Researcher: The target is an Lrp/AsnC family transcriptional regulator from Falsirhodobacter, with this sequence: MICVFVQFRCAPGKTYEVADAIYDREVVSELYSTSGEWDLMAKVYIPEGSDVGHWLSERLFDIPHIQRTLTTMTFKAF

The starting binder is a nanobody, numbered sequentially along its chain: DVQLQESGGGSVQAGGSLTLSCTASGLDANKTRMGWYRQAPGKERELIATIYTERFFIYKDSVQGRFIITRDNTGDNTKSTVTLQMNRLKPEDTAVYYCNTRDRDTKEETWGQGTRVTVSS

Computed backbone of the complex, before any changes:
């Protein structure tokens, strides 16, 4: 498994609907609301050898009301 | 059926703190989102905070950093207690606060009776 972090910007007033949908997909290990430019921060474990962009798009990014995402790859834990 | 018991609430001066509690039974805690909504007079009910697990929770922007939602489940996961610690309260936090549950699979929601919170300026 590889660990990535995904930040979401949601349509105004829709963050909770997006969060519920994320939870229902059962693919995210941690989810937090955040302040500033982004609304949500998710921790996601993805199977090794997967195309990360396609994996996330198929499982998360079709959720309504997501305006923008930022995926941060990780390589090694300290 | 899911049953909710709410407690807490009351009146406080601006800058003060209150703690709300809600115990839900008749559910599968592993499949249930719990949370708090509020409704001020003349306004629509709005979601304040939700929690699925200690690592999966969401706050409304205006309460981020001031309110803390926590959750404790019984060992057999048939009961769950959610707590909302409300700090640095402002007059705009005045509302009736409702405990809410949502089942992940059925999408069914259950609502508490509501707990009045009044914050004086």
């Amino acid at each position: 498994m590889i660990c990535v972090f995904v930040q979401f910007r949601c349509a105004p007033g829709k963050t909770y609907e997006v969060a519920d949908a994320i939870y229902d997909r059962e693919v995210v290990s941690e989810l937090y609301s955040t302040s500033g430019e982004w609304d949500l921060m998710a921790k996601v474990y993805i199977p090794e050898g997967s195309d990360v962009g396609h994996w996330l798009s198929e499982r998360l990014f079709d959720i309504p009301h997501i305006q923008r995402t930022l995926t941060t790859m990780t390589f090694k834990a300290f | 059926d899911v049953q909710l018991q709410e407690s807490g609430g009351g009146s406080v001066q601006a800058g003060g703190s209150l703690t709300l509690s809600c115990t839900a039974s008749g559910l599968d805690a592993n499949k249930t989102r719990m949370g708090w909504y509020r409704q001020a007079p003349g306004k629509e009910r709005e979601l304040i905070a939700t929690i699925y697990t200690e690592r999966f929770f969401i706050y409304k922007d205006s309460v981020q950093g001031r309110f803390i939602i926590t959750r404790d489940n019984t060992g057999d996961n048939t009961k769950s207690t959610v707590t909302l610690q409300m700090n640095r309260l402002k007059p705009e936090d005045t509302a009736v606060y409702y405990c809410n549950t949502r089942d992940r699979d059925t999408k069914e929601e259950t609502w508490g009776q509501g707990t009045r919170v009044t914050v004086s300026s």

Where do they meet?

Modeller: The target's site combines a helix bearing Tyr16, Ala19, Asp20, Ile22, Tyr23 and Asp24, a loop with Glu26 and Val28, a strand from Ser29 to Ser33, and nearby Leu40. The nanobody's CDR2 pairs with that strand, while CDR1 and CDR3 bring positive charges toward the acidic residues of the helix and loop. All structures and binding effects here are computed predictions, not measurements.

Researcher: What happens with phenylalanine in place of Ile58 and valine in place of Tyr59, both in CDR2?

Modeller: Ile58 nestles among the target's Tyr16, Ala19, Leu31, Ser33 and Leu40, and Tyr59 makes backbone hydrogen bonds to Tyr16 and Ser33. The mutant is expected to be a weaker binder than the starting design, which remains our reference, the best so far and the basis for the next mutant. No reliable bound arrangement emerges. The phenyl ring may crowd its neighbours, but either replacement could be responsible.

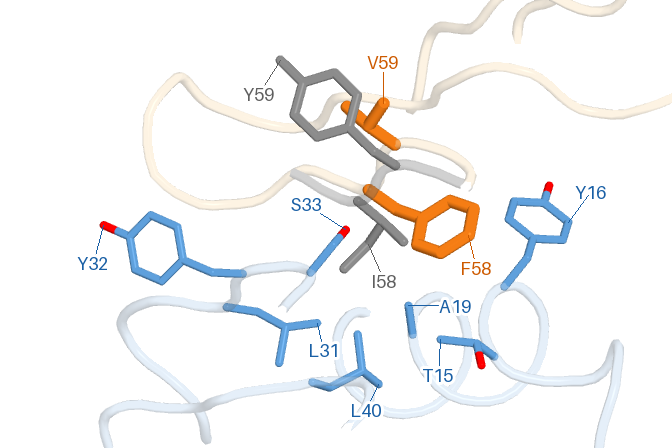
Phenylalanine in place of Ile58 and valine in place of Tyr59 near target Tyr16, Leu31 and Ser33, with old side chains gray, new ones orange and target residues blue. Here and below, any dashes link polar atoms that lie close in one sampled model; some don't hold up in repeat predictions, and the text doesn't count them.

Researcher: And tyrosine in place of Arg33, in CDR1?

Modeller: Arg33 lies against the target's Asp20 and forms a salt bridge with it. This replacement is predicted to weaken binding greatly. The nanobody cannot be placed with confidence, but losing the positive charge beside that carboxylate is a plausible cause.

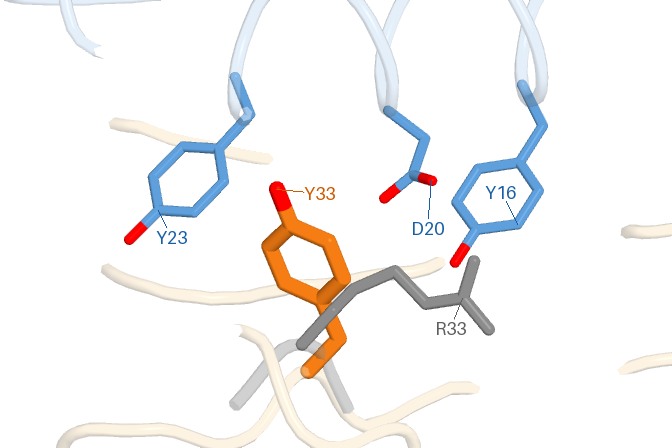
Tyrosine in place of Arg33, with target Tyr16, Asp20 and Tyr23.

Researcher: What about tyrosine in place of Ile58?

Modeller: The isoleucine sits between helix and strands, touching target residues that include Ala19, Leu31 and Leu40. A weaker binder is expected, and its position on the target is uncertain. As with phenylalanine, the space may be too tight for an aromatic ring.

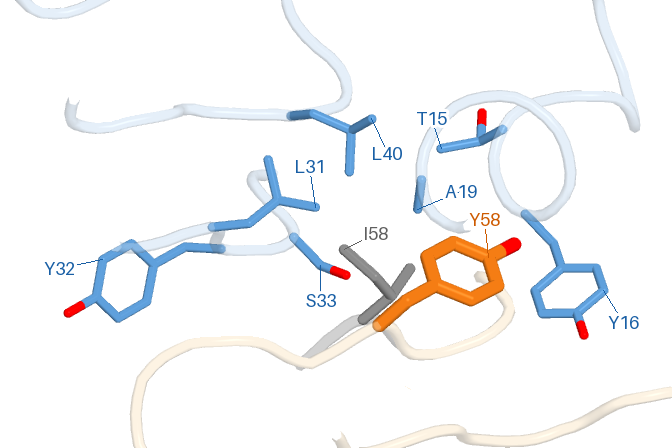
Tyrosine in place of Ile58, among target Tyr16, Ala19, Leu31, Ser33 and Leu40.

Researcher: How does methionine in place of Arg55 fare?

Modeller: This CDR2 arginine rests on the target's Glu30 in a salt bridge, and its backbone pairs with that of Leu31. Methionine is predicted to weaken binding, with no dependable picture of the contacts. It is long but uncharged, so the attraction to Glu30 may be what is missing.

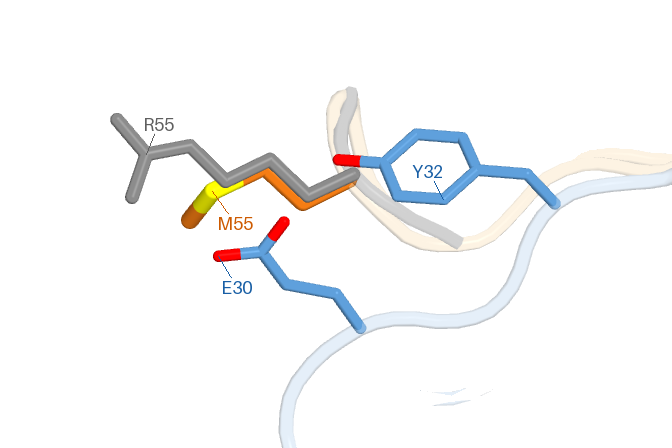
Methionine in place of Arg55, beside target Glu30 and Tyr32.

Researcher: Suppose CDR2 has valine in place of Thr50.

Modeller: Thr50 only grazes the target's Tyr16. Predicted binding is essentially unchanged, so the reference stands. Valine finds no lasting contact, while the binder's Arg33 and Arg104 stop packing against Asp20 and Glu26, respectively. Exchanging a hydroxyl for a methyl adds no reach, which probably explains the indifference.

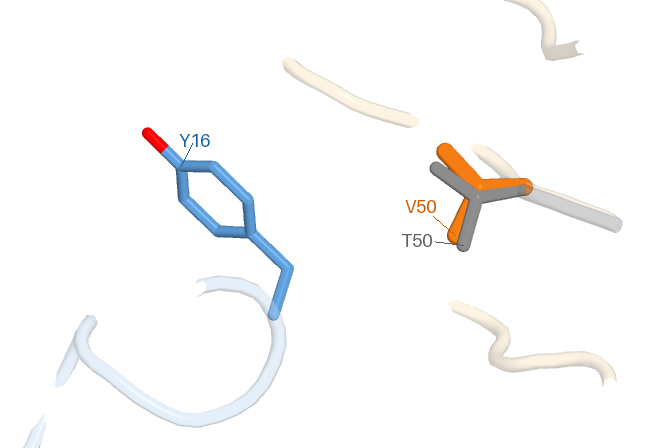
Valine in place of Thr50, with target Tyr16.

Researcher: In CDR3, what does histidine in place of Arg102 do?

Modeller: Arg102 leans on the target's Asp20 and makes salt bridges to it and Asp24. The mutant is expected to bind about as well as the reference and is not kept. Histidine has no stable partner on the target; elsewhere the binder's Thr50 settles against Tyr16, and its Arg104 loses packing with Glu26. Other positive side chains may serve the aspartates well enough.

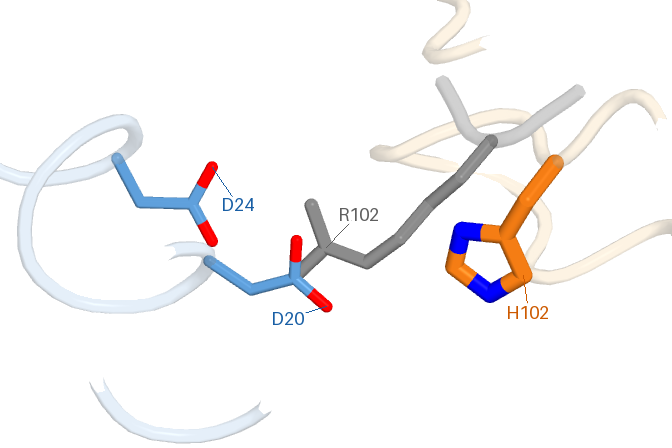
Histidine in place of Arg102, with target Asp20 and Asp24.

Researcher: And tryptophan in place of Tyr59?

Modeller: Tyr59 engages the target's Tyr16 and Ser33 through backbone hydrogen bonds. The replacement is predicted to weaken binding, and the bound geometry is unresolved. Tryptophan could make the same backbone bonds, so those contacts don't explain the result.

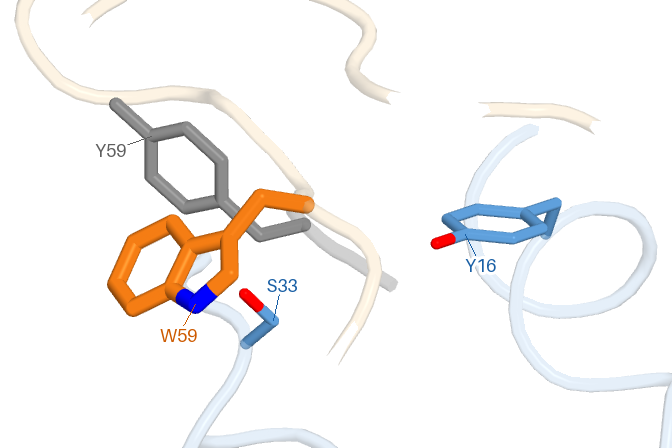
Tryptophan in place of Tyr59, near target Tyr16 and Ser33.

Researcher: What of serine in place of Asn30, in CDR1?

Modeller: Asn30 makes a backbone hydrogen bond to the target's Tyr23. Binding is predicted to stay about level, and the reference keeps asparagine. Serine merely brushes Tyr23, suggesting that this bond contributes little.

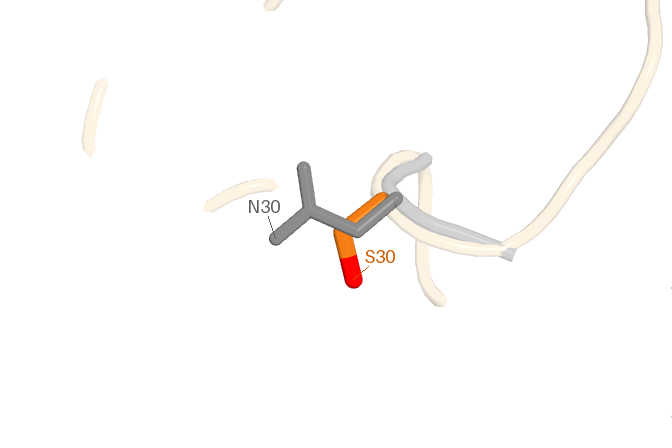
Serine in place of Asn30, with no target residue close enough to be drawn.

Researcher: Take phenylalanine in place of Thr50 together with lysine in place of Arg104.

Modeller: Thr50 hardly reaches the target's Tyr16, while Arg104 in CDR3 lies along Tyr23, Asp24 and Glu26, forming a salt bridge with the last. This mutant is expected to be a stronger binder, and it becomes the reference with both replacements.

Phe50 packs against the target's Tyr16 and Ala19, and Lys104 against Tyr23. The binder's Phe56 also reaches Ala19, and its Gln64 bonds to the backbone of Ser33. Meanwhile its Asn30 loses the bond to Tyr23, and its Arg33 and Arg102 lose packing with Asp20. The ring plausibly fills space that threonine and valine leave open, though neither replacement can be credited separately.

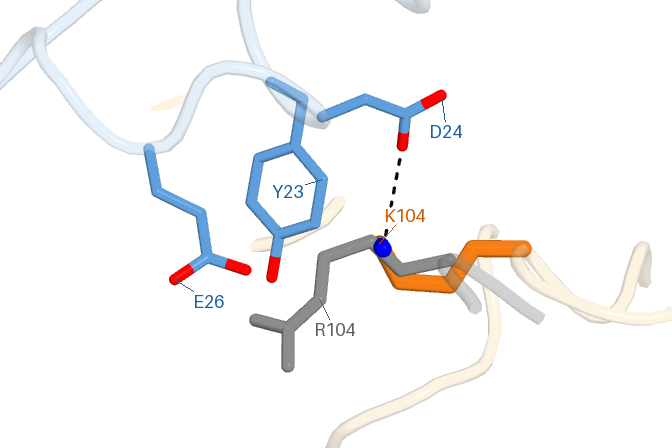
Lysine in place of Arg104, with target Tyr23, Asp24 and Glu26.

Researcher: From there, what about arginine in place of Tyr52?

Modeller: This CDR2 tyrosine hydrogen-bonds to the target's Asp20 and rests against Tyr23. A much weaker binder is expected, with no trustworthy placement. Although arginine complements the nearby acids in charge, it probably cannot reproduce a rigid ring that packs while holding a hydroxyl in position.

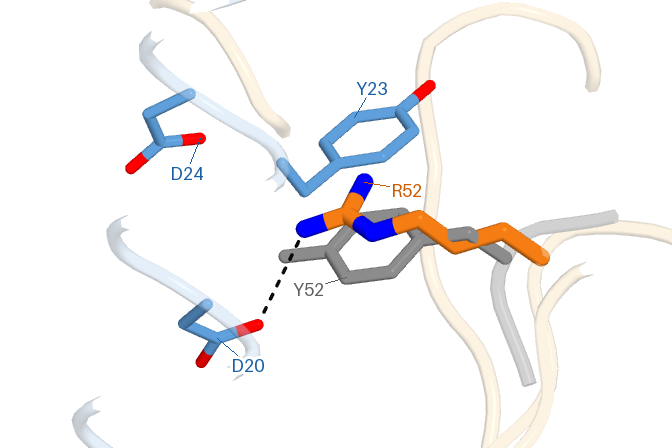
Arginine in place of Tyr52, near target Asp20, Tyr23 and Asp24.

Researcher: And valine in place of Ile58?

Modeller: Ile58 still touches the target's Tyr16, Ala19, Leu31, Ser33 and Leu40. Valine is predicted to strengthen binding and joins the reference. It keeps Tyr16, Ser33 and Leu40 but gives up Ala19 and Leu31, and the binder's Phe50 also leaves Ala19. Given the aromatic mutants here, a tight space seems likely, where a smaller branched side chain lets CDR2 sit more comfortably despite touching less.

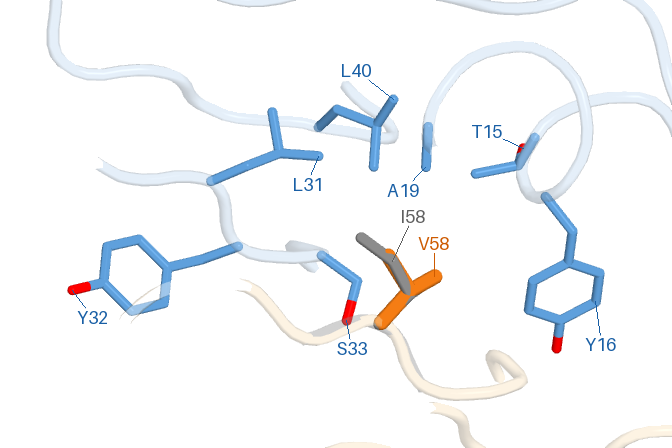
Valine in place of Ile58, among target Tyr16, Ala19, Leu31, Ser33 and Leu40.

Researcher: Next door, what does threonine in place of Phe57 do?

Modeller: Phe57 pairs backbone to backbone with the target's Leu31 and Ser33, and its ring lies on Tyr32. The mutant is expected to be a much stronger binder and becomes the reference. Threonine preserves the backbone bonds and loses the ring contact, so the contacts alone don't explain the gain. One possibility is that threonine, a beta-branched residue that favors extended strands, steadies the pairing.

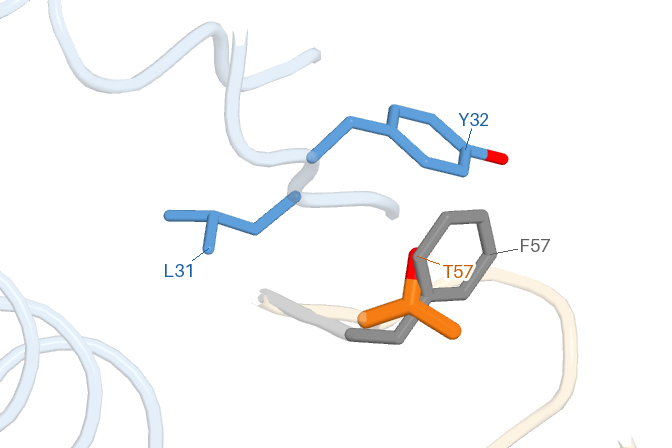
Threonine in place of Phe57, beside target Leu31 and Tyr32.

Researcher: How about valine in place of Phe56?

Modeller: That CDR2 ring sits in a hydrophobic patch formed by the target's Ala19, Ile22, Tyr23, Val28 and Leu31. The replacement is predicted to weaken binding sharply. Valine reaches only Tyr23 and Leu31, and probably leaves unfilled much of the space the ring occupies.

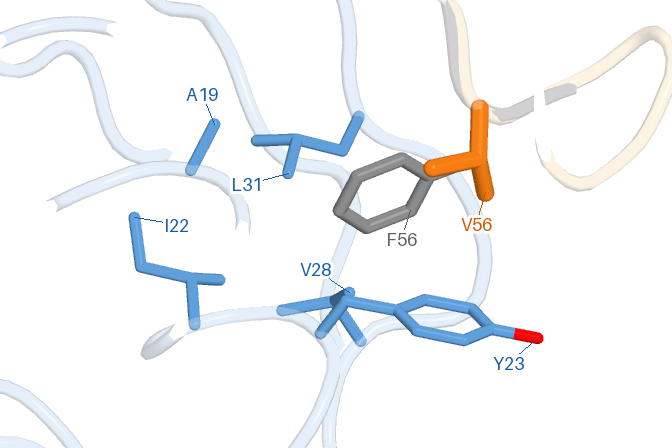
Valine in place of Phe56, among target Ala19, Ile22, Tyr23, Val28 and Leu31.

Researcher: What if methionine in place of Arg33 comes with isoleucine in place of Phe56?

Modeller: Arg33 supplies a salt bridge to the target's Asp20, and Phe56 covers that same hydrophobic patch. Together the replacements are expected to give a far weaker binder, whose contacts cannot be assigned reliably. Losing the charge and losing the ring could both matter, and this mutant doesn't separate them.

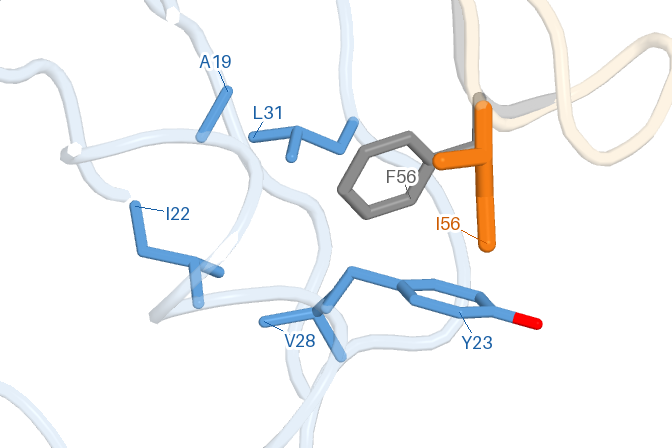
Isoleucine in place of Phe56, among target Ala19, Ile22, Tyr23, Val28 and Leu31.

Researcher: And tyrosine in place of Arg33 with arginine in place of Lys104?

Modeller: In the current reference, Arg33 pairs with the target's Asp20, while Lys104 touches Tyr23 and now has a salt bridge to Glu26. The combination is predicted to weaken binding greatly, and no convincing complex results. Tyr33 is the likelier cause, since it carries a large penalty by itself in the starting design, which also has Arg104.

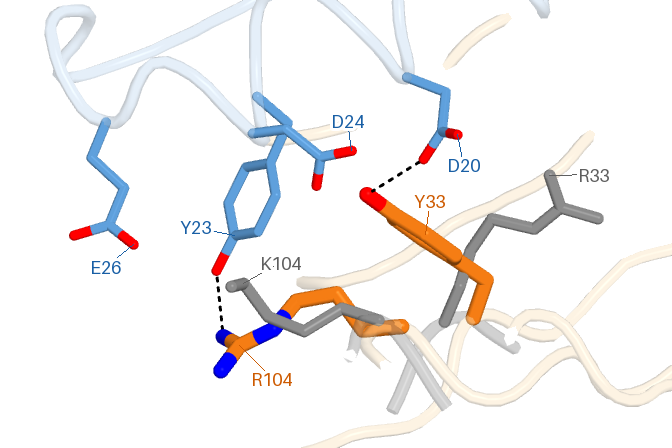
Tyrosine in place of Arg33 and arginine in place of Lys104, with target Asp20, Tyr23, Asp24 and Glu26.

Researcher: What happens with isoleucine in place of Tyr59?

Modeller: Here Tyr59 has a backbone hydrogen bond to the target's Ser33. This mutant is expected to be a much weaker binder. Isoleucine retains that bond, but its surroundings shift. The binder's Leu47 loses a backbone bond to Tyr16, its Phe56 leaves Ala19, and its Val58 leaves Ser33. In exchange, its Phe50 meets Ala19 and its Gln64 bonds to the target backbone at Ser35. Since tryptophan is also disfavored, tyrosine may have the particular shape that supports this part of the nanobody.

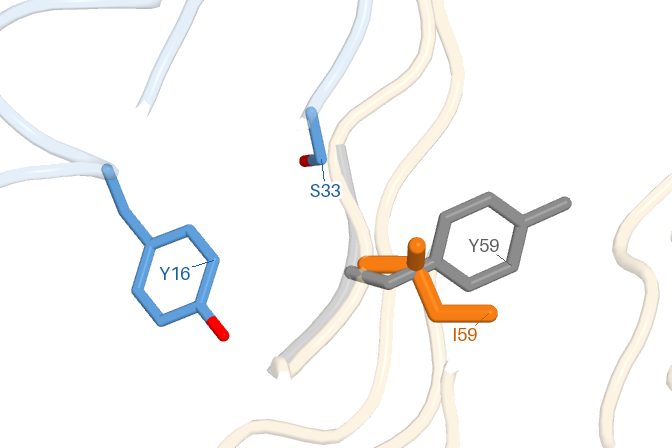
Isoleucine in place of Tyr59, near target Tyr16 and Ser33.

Researcher: And threonine in place of Arg33?

Modeller: The arginine's contact is its salt bridge to the target's Asp20. Threonine is predicted to weaken binding by a wide margin. It makes no persistent target contact, and the binder also loses Leu47's backbone bond to Tyr16, Phe50's packing with Asp20 and Phe56's with Ala19. Every replacement tried at position 33 removes the charge, so the salt bridge plausibly anchors the neighbouring contacts.

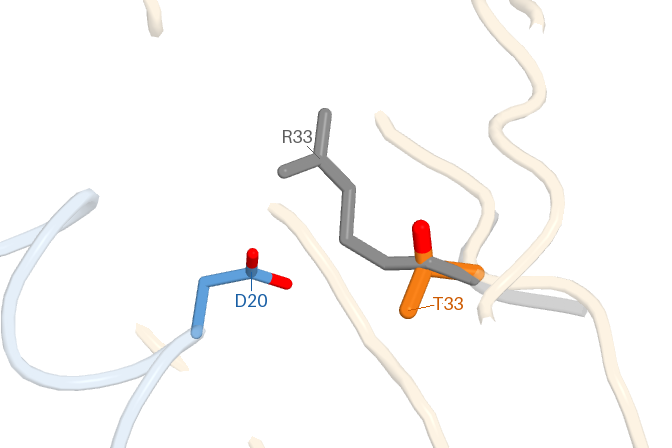
Threonine in place of Arg33, with target Asp20.

Researcher: Which design comes out best overall?

Modeller: The one carrying Phe50, Thr57, Val58 and Lys104. It is expected to be a much stronger binder than the starting nanobody, and its interface is modelled with confidence. Its sequence is: DVQLQESGGGSVQAGGSLTLSCTASGLDANKTRMGWYRQAPGKERELIAFIYTERFTVYKDSVQGRFIITRDNTGDNTKSTVTLQMNRLKPEDTAVYYCNTRDKDTKEETWGQGTRVTVSS

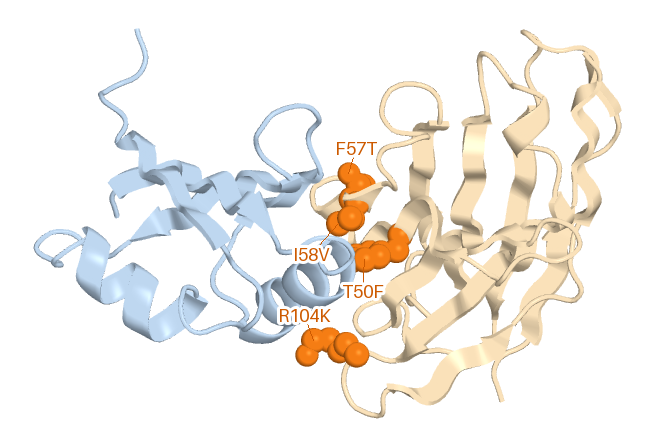
The whole final complex, with the target pale blue, the binder pale orange and side chains that differ from the start as orange spheres.

Researcher: So what does this target want from a binder?

Modeller: The predictions favor a CDR2 whose backbone, at positions 55, 57 and 59, bonds to the target strand at Leu31 and Ser33. Side-chain preferences along it are sharply local: a large hydrophobic ring at 56, threonine over phenylalanine at 57, compact valine at 58 and tyrosine at 59. Arginine is preferred to methionine at 55, beside the target's Glu30.

Against the helix, they favor the binder's Arg33 and Tyr52, both engaging the target's Asp20. The binder's Phe50 and Lys104 are favored as a pair, covering the target's Tyr16 and Tyr23, while its positions 30 and 102 tolerate the replacements tried.

The predictions argue against removing the charge at binder position 33, putting arginine at 52, shrinking 56, placing an aromatic ring at 58, or exchanging Tyr59 on the assumption that only its backbone matters.